# Fitting an antibody to a DUF2442 domain-containing protein

How can an antibody cover exposed greasy side chains while satisfying the charges and backbone groups beside them? That is the problem posed by this site on a DUF2442 domain-containing protein from Limosilactobacillus mucosae. Burying nonpolar surface is generally favorable, but burying a polar group without a partner has a cost.

Target sequence: MEWQEVHQCMADKTAVKYKCCARSFAIHGIEDVPFMTRYIDLVPCHIDYTGHVVDIDDSEVHIAWPNNIEPINIEEYDQGW

Starting antibody variable domains: VH: EVQLVESGGGLVKPGGSLKLSCTASGFTDSVEFMSWVRQTPEKRLEWVAFIRDSRNAGYYPDTVKGRFTISRDNAENTLYLQMSSLKSEDTAIYYCARLTTDLRLYWGLGTTLTVSS VL: DIQMTQSPSSLSASLGGRVTITCKASQDIDGDVAWYQHKPGKGPRLLIHYTSNLQPGIPSRFSGSGSGRDYSFSISNLEPEDVATYYCLQTLFGFSFGAGTKLELK

Predicted complex (target, then binder):
């Protein structure tokens, strides 16, 4: 994805997944570490039939960049737990 | 006076394991971000792992994921890199990096890992 | 992952001279470029972040510029201490270092 799309998915609660995988994640935050990097906090989520986040598990945090992820595929996905 | 000192490098056979340490001294601030970066024999720099300030979760590129584990001991001001299933491609000088809350980035002098038959 | 194509791979220049090193990203990185100096036996040293922002304590003879995919780093008034390898780094889409540029004095 691009950074603009990441911001859009976070704002409209569109779930995402790693490109390699089917597990559903919510974009929980965007971290800016000066001089180092900007990255995305992901948490496992449950989604509705349209691919929107309906519940999260914020005790399990994953990190990604836009190139690692894409919007959830509602035809082929796993719930976050 | 602030210092980062890496240790634990050496010669290891392919498939072996080794644990690197990076001990910080003289820091008064909390650490926000710590990482390992390596320089290959070809003089390329590669990011190997990083760990977040308040969490015990590491992040890795695919080249080392599942083989390397970054961890820290805040009580001893020490960052670790546990390496297993080592390959010849892992031969490098390994540097630790530390970003403090005053937004200063510090680097160690490096420790050398050689993976050779 | 994105690629950073750094040029040239090596440079030879005279004391008091000026050199320029370039990096081209495989996609727009919105100015998220850092420049590092590395000398044998020492850790990497961050010189510039966000294209043009000098780190504290770095001499003003180091400079950076660029936008989109195309970034430049320059050293003016070259001194013997500037003999090193220089790397660009993008951090907007993970971590991608350029291949490095070895600077030598004539």
């Amino acid at each position: 994805m691009e950074w603009q799309e990441v911001h859009q998915c976070m704002a409209d609660k569109t779930a995402v997944k790693y490109k390699c995988c089917a597990r559903s994640f919510a974009i929980h935050g965007i971290e800016d570490v000066p001089f180092m990097t900007r990255y995305i906090d992901l948490v496992p989520c449950h989604i509705d039939y349209t691919g929107h986040v309906v519940d999260i598990d914020d005790s399990e945090v994953h990190i990604a960049w836009p190139n690692n992820i894409e919007p959830i595929n509602i035809e082929e996905y796993d719930q976050g737990w | 006076e602030v210092q980062l000192v890496e240790s634990g490098g050496g010669l290891v056979k392919p498939g072996g394991s080794l644990k690197l340490s990076c001990t910080a001294s003289g820091f008064t601030d909390s650490v926000e971000f710590m990482s390992w970066v390596r320089q290959t024999p070809e003089k390329r720099l590669e990011w190997v792992a990083f760990i977040r300030d308040s969490r015990n979760a590491g992040y890795y590129p695919d080249t080392v994921k599942g083989r390397f584990t970054i961890s820290r001991d805040n009580a001893e001001n020490t960052l670790y890199l546990q390496m297993s299933s080592l390959k010849s491609e892992d031969t490098a000088i390994y540097y630790c990096a530390r970003l403090t809350t005053d937004l200063r980035l510090y680097w160690g002098l490096g420790t050398t890992l050689t993976v050779s038959s | 992952d994105i690629q950073m194509t750094q040029s040239p791979s090596s440079l030879s220049a005279s004391l008091g001279g000026r050199v320029t090193i370039t990096c081209k990203a495989s996609q727009d990185i919105d100015g998220d470029v850092a420049w590092y100096q590395h000398k044998p036996g020492k850790g990497p040293r961050l010189l510039i972040h966000y294209t043009s922002n000098l780190q504290p304590g770095i001499p003003s003879r180091f400079s950076g510029s660029g936008s989109g995919r195309d970034y430049s780093f320059s050293i003016s008034n070259l001194e013997p201490e500037d003999v090193a390898t220089y790397y660009c780094l993008q951090t907007l889409f993970g971590f991608s270092f350029g291949a490095g540029t070895k600077l030598e004095l004539k």

All structures and outcomes here are a model's predictions, not laboratory measurements. Residues are numbered sequentially along each chain, not by an antibody numbering scheme.

At the start, the heavy-chain CDR-H2 loop lies against target Tyr39, Ile63 and Trp65, and pairs its arginines with target Glu31 and Asp41. The light-chain CDR-L3 loop meets target Trp3, Met36, Thr37, Trp65, Pro66 and Asn67. Both chains touch target Phe35 and Met36. Each candidate is made from and compared with the parent, the best design so far.

## Heavy-chain p.Asp29Phe and p.Leu99Gly; light-chain p.Leu92Tyr and p.Phe95Val

Are these four mutations worth making? Probably not: binding is predicted to fall sharply, and the parent stays.

In the parent, light-chain Leu92 rests on target Trp3, and light-chain Phe95 on target Thr37 and Trp65. Heavy-chain Leu99 only grazes the target, and heavy-chain Asp29 makes no steady contact. The candidate has no reliable modelled pose. Shrinking a contact residue while enlarging its neighbor could spoil the fit of CDR-L3, but no single mutation can be blamed.

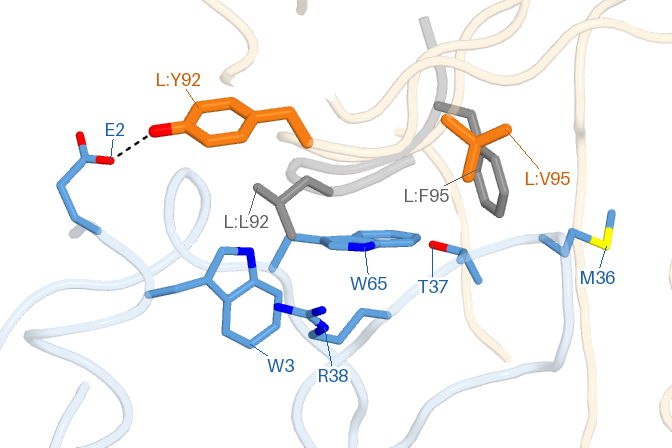
Light-chain p.Leu92Tyr and p.Phe95Val are shown near target Trp3, Thr37 and Trp65, with old side chains in gray, new ones in orange and target residues in blue. Here and below, any dashes link polar atoms that lie close in one sampled model; only those that persist from model to model count as bonds in the text.

## Light-chain p.Asp32Tyr

Does p.Asp32Tyr in the light chain strengthen binding? Yes, binding is predicted to strengthen, and this candidate becomes the parent.

The CDR-L1 aspartate has no steady partner, whereas tyrosine lies against target Met36 and Thr37. Its ring probably covers surface that a short, charged side chain cannot. The pose also shifts: heavy-chain Tyr59 gains target Asn68, while heavy-chain Phe33 loses its packing on target Val33 and Met36. The benefit may therefore extend beyond the ring itself.

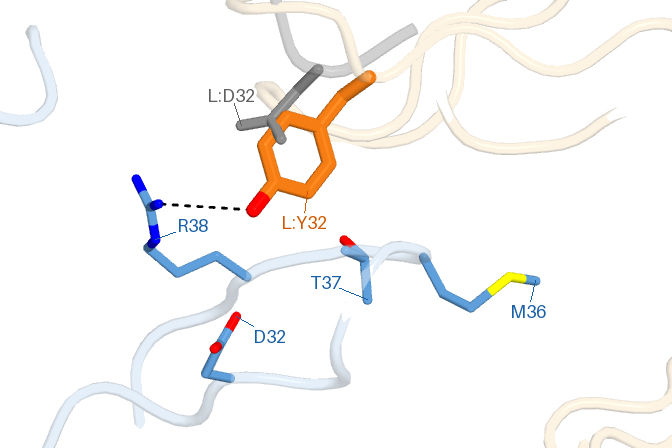
Light-chain p.Asp32Tyr is shown with target Asp32, Met36, Thr37 and Arg38.

## Light-chain p.Leu92Asp

Does the antibody bind better with light-chain p.Leu92Asp? Yes, better binding is predicted, and the mutation is carried forward.

Aspartate keeps leucine's packing and backbone hydrogen bond with target Trp3, adds further hydrogen bonding to it, and forms a salt bridge with target Arg38. Light-chain Asp30 and Tyr32 now engage that arginine too. Complementing its positive charge seems to outweigh losses elsewhere, including the salt bridge from heavy-chain Arg52 to target Glu31.

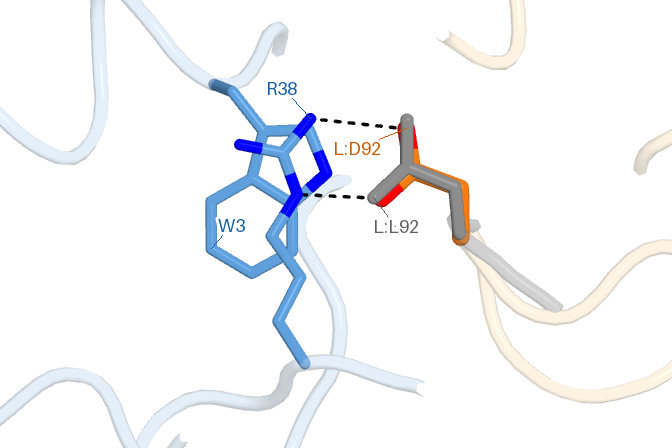
Light-chain p.Leu92Asp is shown with target Trp3 and Arg38.

## Heavy-chain p.Arg52Leu; light-chain p.Tyr50His, p.Thr91Ser and p.Phe93Leu

Which way do these mutations shift affinity? Steeply downward, by prediction, so the parent is kept.

Heavy-chain Leu52 touches target Tyr39 and Ile63 but lacks arginine's hydrogen bond to Tyr39. In the light chain, His50 only brushes target Phe35, where tyrosine packed. Leu93 keeps target Pro66 and gains a backbone hydrogen bond to Asn67, but leaves Trp3. Ser91 preserves threonine's contacts. Reduced aromatic coverage is a plausible cause, though these changes are not separated.

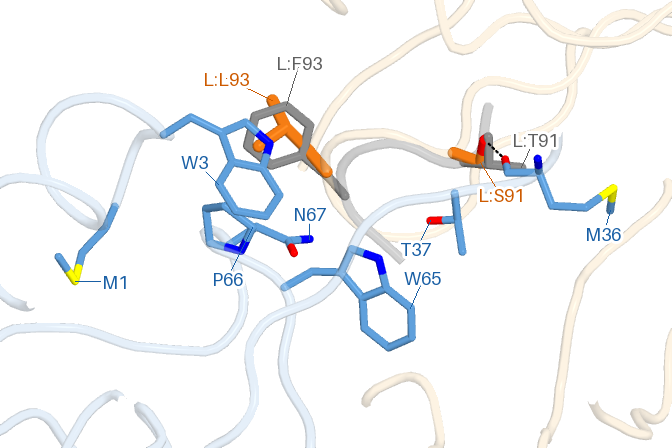
Light-chain p.Phe93Leu and p.Thr91Ser are shown with target Trp3, Met36, Thr37, Pro66 and Asn67.

## Light-chain p.Thr91Ile

Does light-chain p.Thr91Ile leave the target more firmly bound? No, much less firmly according to the prediction, and it is dropped.

This CDR-L3 threonine hydrogen-bonds to the backbone of target Met36, while its own backbone bonds to target Thr37. With isoleucine, no dependable pose emerges. Replacing the hydroxyl with extra hydrocarbon probably denies the target backbone a partner, crowds it, or both.

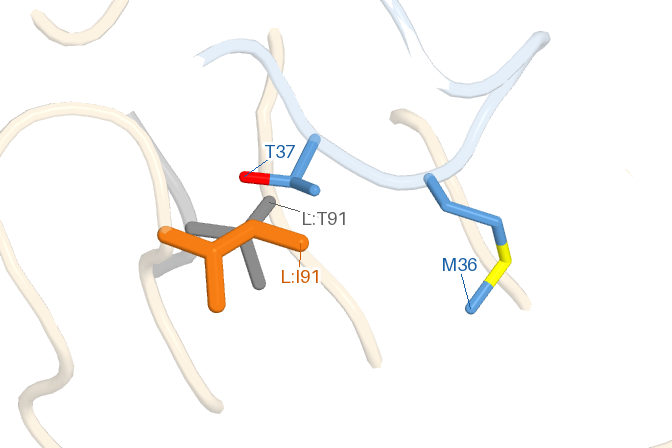
Light-chain p.Thr91Ile is shown with target Met36 and Thr37.

## Light-chain p.Thr91Ser

What is the likely effect of light-chain p.Thr91Ser alone? No real change in binding is expected, so the parent retains threonine.

Serine reproduces the hydrogen bonds to target Met36 and Thr37 and still packs against Thr37. Together with the isoleucine result, this suggests that a small side chain with a hydroxyl matters, while threonine's methyl is dispensable. Serine alone is also unlikely to explain the earlier loss in the group that included it.

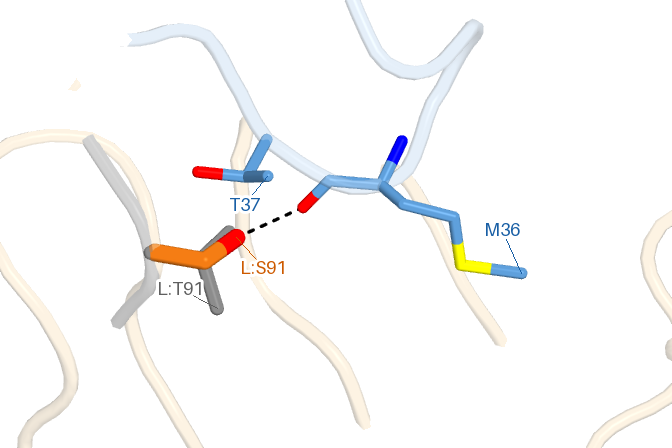
Light-chain p.Thr91Ser is shown with target Met36 and Thr37.

## Heavy-chain p.Phe33Val and p.Leu103Ser; light-chain p.Tyr50Phe and p.Asp92Glu

Is this set worth adopting? Probably not: a large fall in binding is predicted, and the parent stands.

Light-chain Glu92 keeps aspartate's interactions with target Trp3 and Arg38. Heavy-chain Val33 packs on target Val33 and Met36, and heavy-chain Ser103 on target Phe35, where their predecessors barely reached the target. However, light-chain Phe50 loses tyrosine's contact with target Phe35, and light-chain Tyr32 and His49 lose target Met36. These mixed changes do not clearly explain so large a drop.

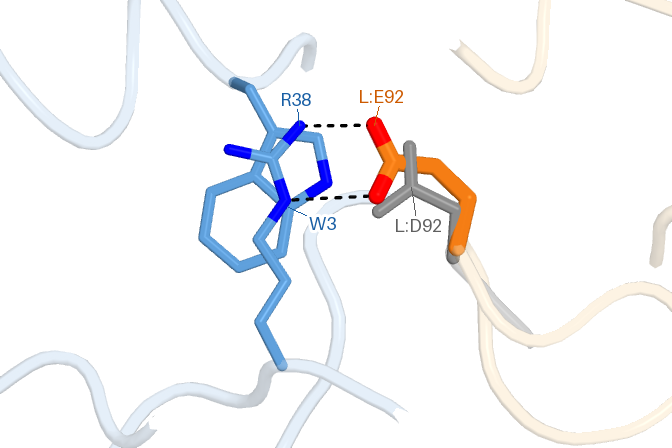
Light-chain p.Asp92Glu is shown with target Trp3 and Arg38.

## Heavy-chain p.Glu32Phe, p.Ala57Asn and p.Tyr59Phe; light-chain p.Tyr32Trp

Do these mutations strengthen binding? No, predicted binding gets weaker, and none is kept.

Light-chain Trp32 retains tyrosine's contacts and adds target Asp32. In the heavy chain, Phe32 settles against target Val33 and Asn57 hydrogen-bonds to the backbone of target Val61, both previously just grazed. But heavy-chain Phe59, lacking a hydroxyl, keeps only target Ile63 and gives up Trp65 and the hydrogen bond to Asn68. Light-chain Tyr50 also loses target Phe35. The losses may outweigh the additions, though no mutation is isolated.

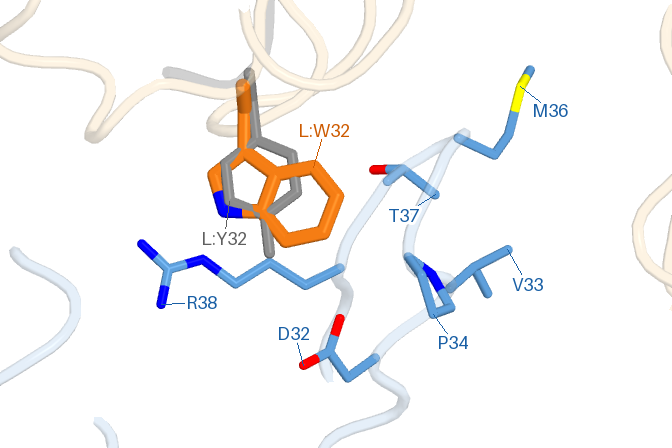
Light-chain p.Tyr32Trp is shown with target Asp32, Met36, Thr37 and Arg38.

## Heavy-chain p.Leu103Gly

Does the antibody bind better with heavy-chain p.Leu103Gly? No, predicted binding is about the same, and leucine stays.

In the parent, this CDR-H3 leucine only skims target Val33, Pro34 and Met36. Glycine makes no steady contact. Elsewhere, heavy-chain Arg52 regains target Glu31 while heavy-chain Tyr59 loses target Ile63. The leucine side chain appears to contribute little in this pose.

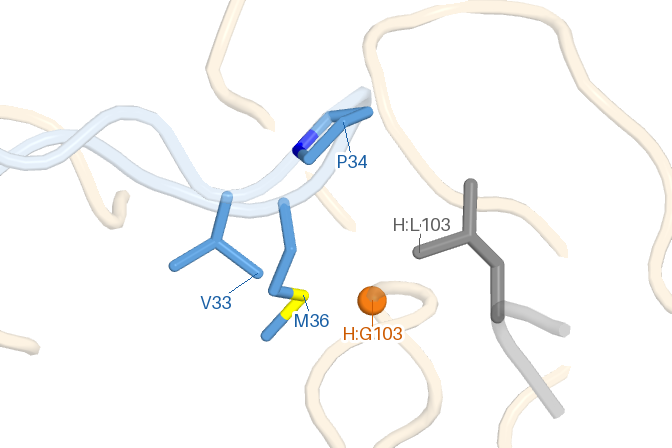
Heavy-chain p.Leu103Gly is shown with target Val33, Pro34 and Met36.

## Heavy-chain p.Tyr59Arg

In which direction does heavy-chain p.Tyr59Arg move affinity? Downward: a large drop is predicted, so the parent is unchanged.

Tyrosine lies against target Ile63, Trp65 and Asn68 and hydrogen-bonds to Asn68. Arginine preserves much of this and adds a bond to the Ile63 backbone, but heavy-chain Arg55 loses its salt bridge to target Asp41. A flexible cation may suit this largely nonpolar patch less well than a ring, and may unsettle the neighboring arginine.

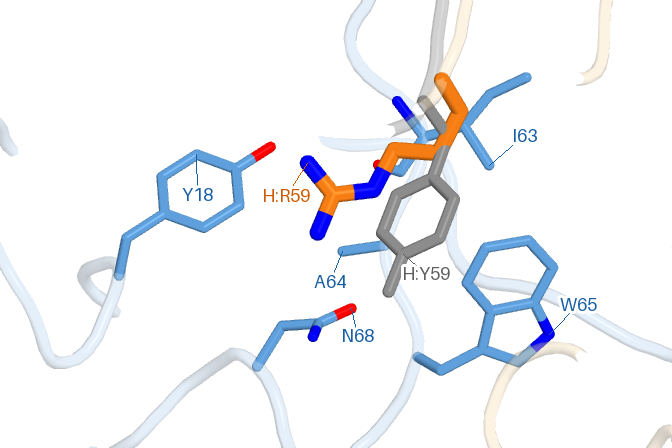
Heavy-chain p.Tyr59Arg is shown with target Ile63, Trp65 and Asn68.

## Heavy-chain p.Phe50His; light-chain p.Tyr32Lys, p.Phe93Leu and p.Phe95Ile

Is the target held more firmly with these replacements? No, far less firmly in the prediction, and they are discarded.

In the parent, heavy-chain Phe50 covers target Tyr39, Ile63 and Trp65. Light-chain Tyr32 covers target Met36 through Arg38, light-chain Phe93 meets target Trp3, Pro66 and Asn67, and light-chain Phe95 meets target Trp65. The candidate yields no trustworthy pose. Losing so much nonpolar ring surface, and placing lysine near target Arg38, could both contribute.

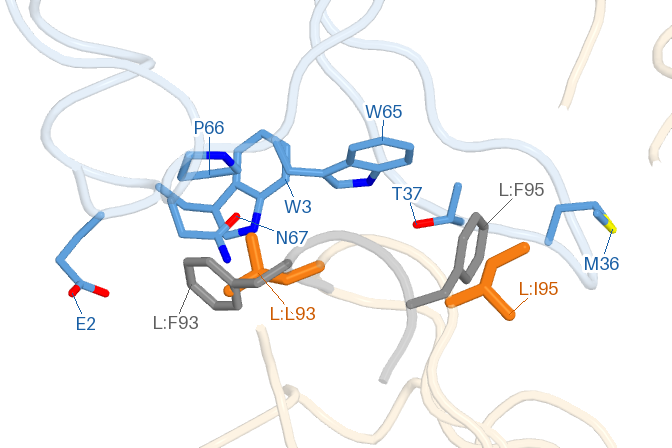
Light-chain p.Phe93Leu and p.Phe95Ile are shown with target Trp3, Trp65, Pro66 and Asn67.

## Light-chain p.Asp92Trp

What is light-chain p.Asp92Trp likely to do? A large loss of binding is predicted, so aspartate remains.

Tryptophan cannot replace aspartate's salt bridge to target Arg38, and the model finds no convincing pose. Charge is probably only part of the story, since uncharged leucine supports a pose in the starting design. The bulky ring may not fit beside target Trp3, which would also be consistent with the earlier candidate carrying tyrosine here.

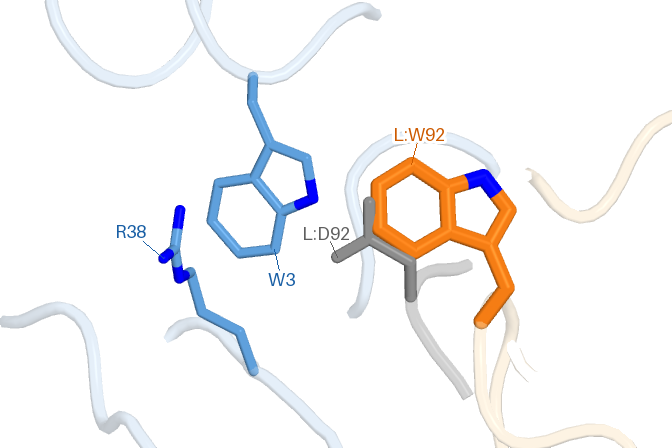
Light-chain p.Asp92Trp is shown with target Trp3 and Arg38.

## Heavy-chain p.Ala57Leu

Is heavy-chain p.Ala57Leu worth making? Not for binding: no change is expected, and the parent keeps alanine.

Alanine in CDR-H2 lightly touches target Val61 and Ile63, while leucine reaches target His62. The position seems to have room for a larger side chain, but the new contact brings no evident benefit.

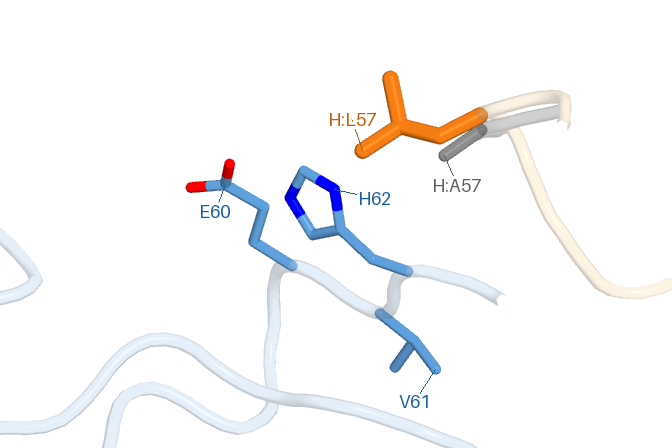
Heavy-chain p.Ala57Leu is shown with target Glu60, Val61 and His62.

## Heavy-chain p.Tyr59Lys

Does heavy-chain p.Tyr59Lys strengthen binding? No, binding is predicted to weaken greatly, and tyrosine stays.

Lysine still packs on target Ile63 and Trp65 but loses Asn68. Heavy-chain Arg55 again loses target Asp41, which heavy-chain Arg52 picks up while giving up its hydrogen bond to target Tyr39. Since arginine at position 59 keeps the Asn68 bond and also fares poorly, the shared problem is more likely the missing ring or the added positive charge.

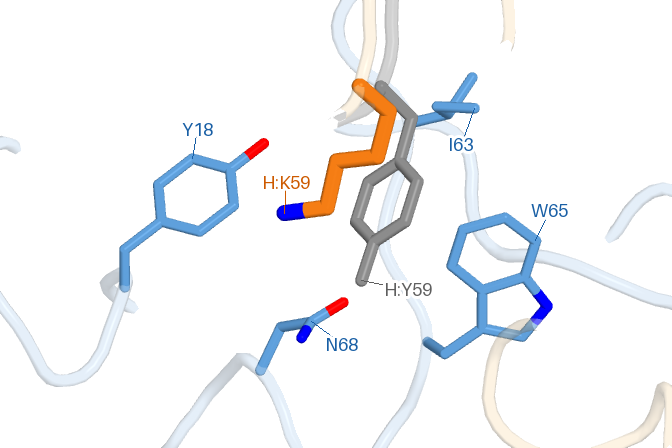
Heavy-chain p.Tyr59Lys is shown with target Ile63, Trp65 and Asn68.

## Heavy-chain p.Arg52Phe and p.Thr100Ser; light-chain p.His49Leu and p.Phe93Tyr

Does the antibody bind better with this combination? Yes, binding is predicted to improve, and all four mutations are kept.

Heavy-chain Phe52 trades arginine's hydrogen bond to target Tyr39 for broader packing across Tyr39, Ile63 and Trp65. Light-chain Tyr93 keeps phenylalanine's contacts, reaches target Glu2 and hydrogen-bonds to the backbone of target Trp3. Light-chain framework Leu49 touches target Phe35 and Met36, as histidine did. Neither residue at heavy-chain position 100 makes steady contact. The aromatic replacements are plausible contributors, but the credit belongs to the group.

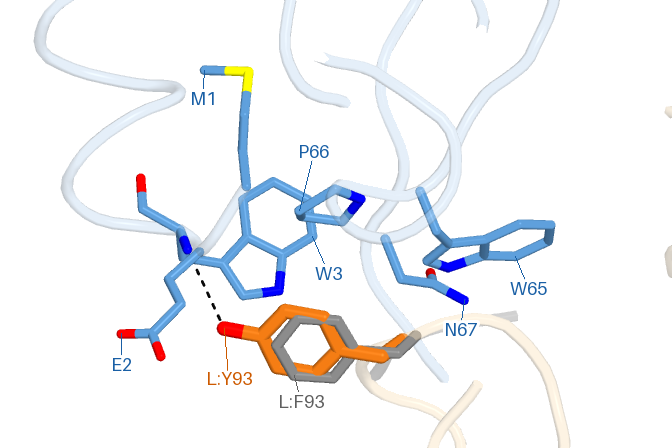
Light-chain p.Phe93Tyr is shown with target Glu2, Trp3, Pro66 and Asn67.

## What the predictions favor

The best design overall carries heavy-chain p.Arg52Phe and p.Thr100Ser with light-chain p.Asp32Tyr, p.His49Leu, p.Leu92Asp and p.Phe93Tyr. It is predicted to bind far better than the starting antibody, and its interface is modelled with confidence.

Final sequences: VH: EVQLVESGGGLVKPGGSLKLSCTASGFTDSVEFMSWVRQTPEKRLEWVAFIFDSRNAGYYPDTVKGRFTISRDNAENTLYLQMSSLKSEDTAIYYCARLSTDLRLYWGLGTTLTVSS VL: DIQMTQSPSSLSASLGGRVTITCKASQDIDGYVAWYQHKPGKGPRLLILYTSNLQPGIPSRFSGSGSGRDYSFSISNLEPEDVATYYCLQTDYGFSFGAGTKLELK

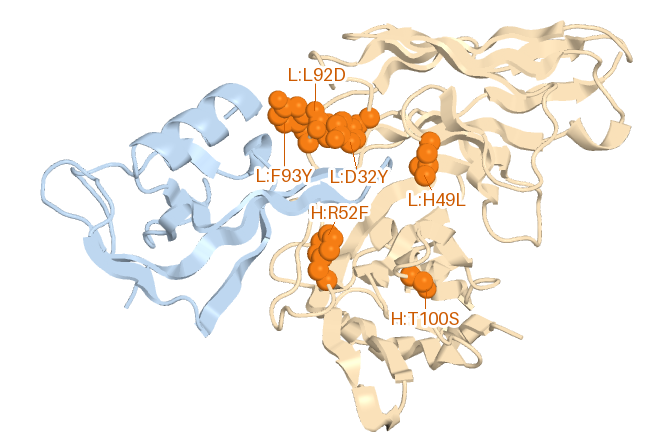
The whole final complex is shown with the target in pale blue, the antibody in pale orange and side chains that differ from the start as orange spheres.

The predictions favor aromatic coverage supported by well-placed polar groups. In the light chain, the clearest preferences are tyrosine at 32 over target Met36 through Arg38, aspartate at 92 beside target Trp3 and Arg38, and threonine or serine at 91 against the target backbone. In the heavy chain, they favor tyrosine at 59 beside target Trp65 and Asn68.

Heavy-chain Phe52 and light-chain Leu49, Tyr50, Tyr93 and Phe95 extend the coverage, though they are tested only in groups. Heavy-chain Arg55 supplies a salt bridge to target Asp41, while heavy-chain positions 57 and 103 appear more tolerant of change.

The predictions argue against isoleucine at light-chain 91, tryptophan at light-chain 92, a positive charge in place of heavy-chain Tyr59, and replacing several contacting aromatic rings at once with smaller or charged side chains.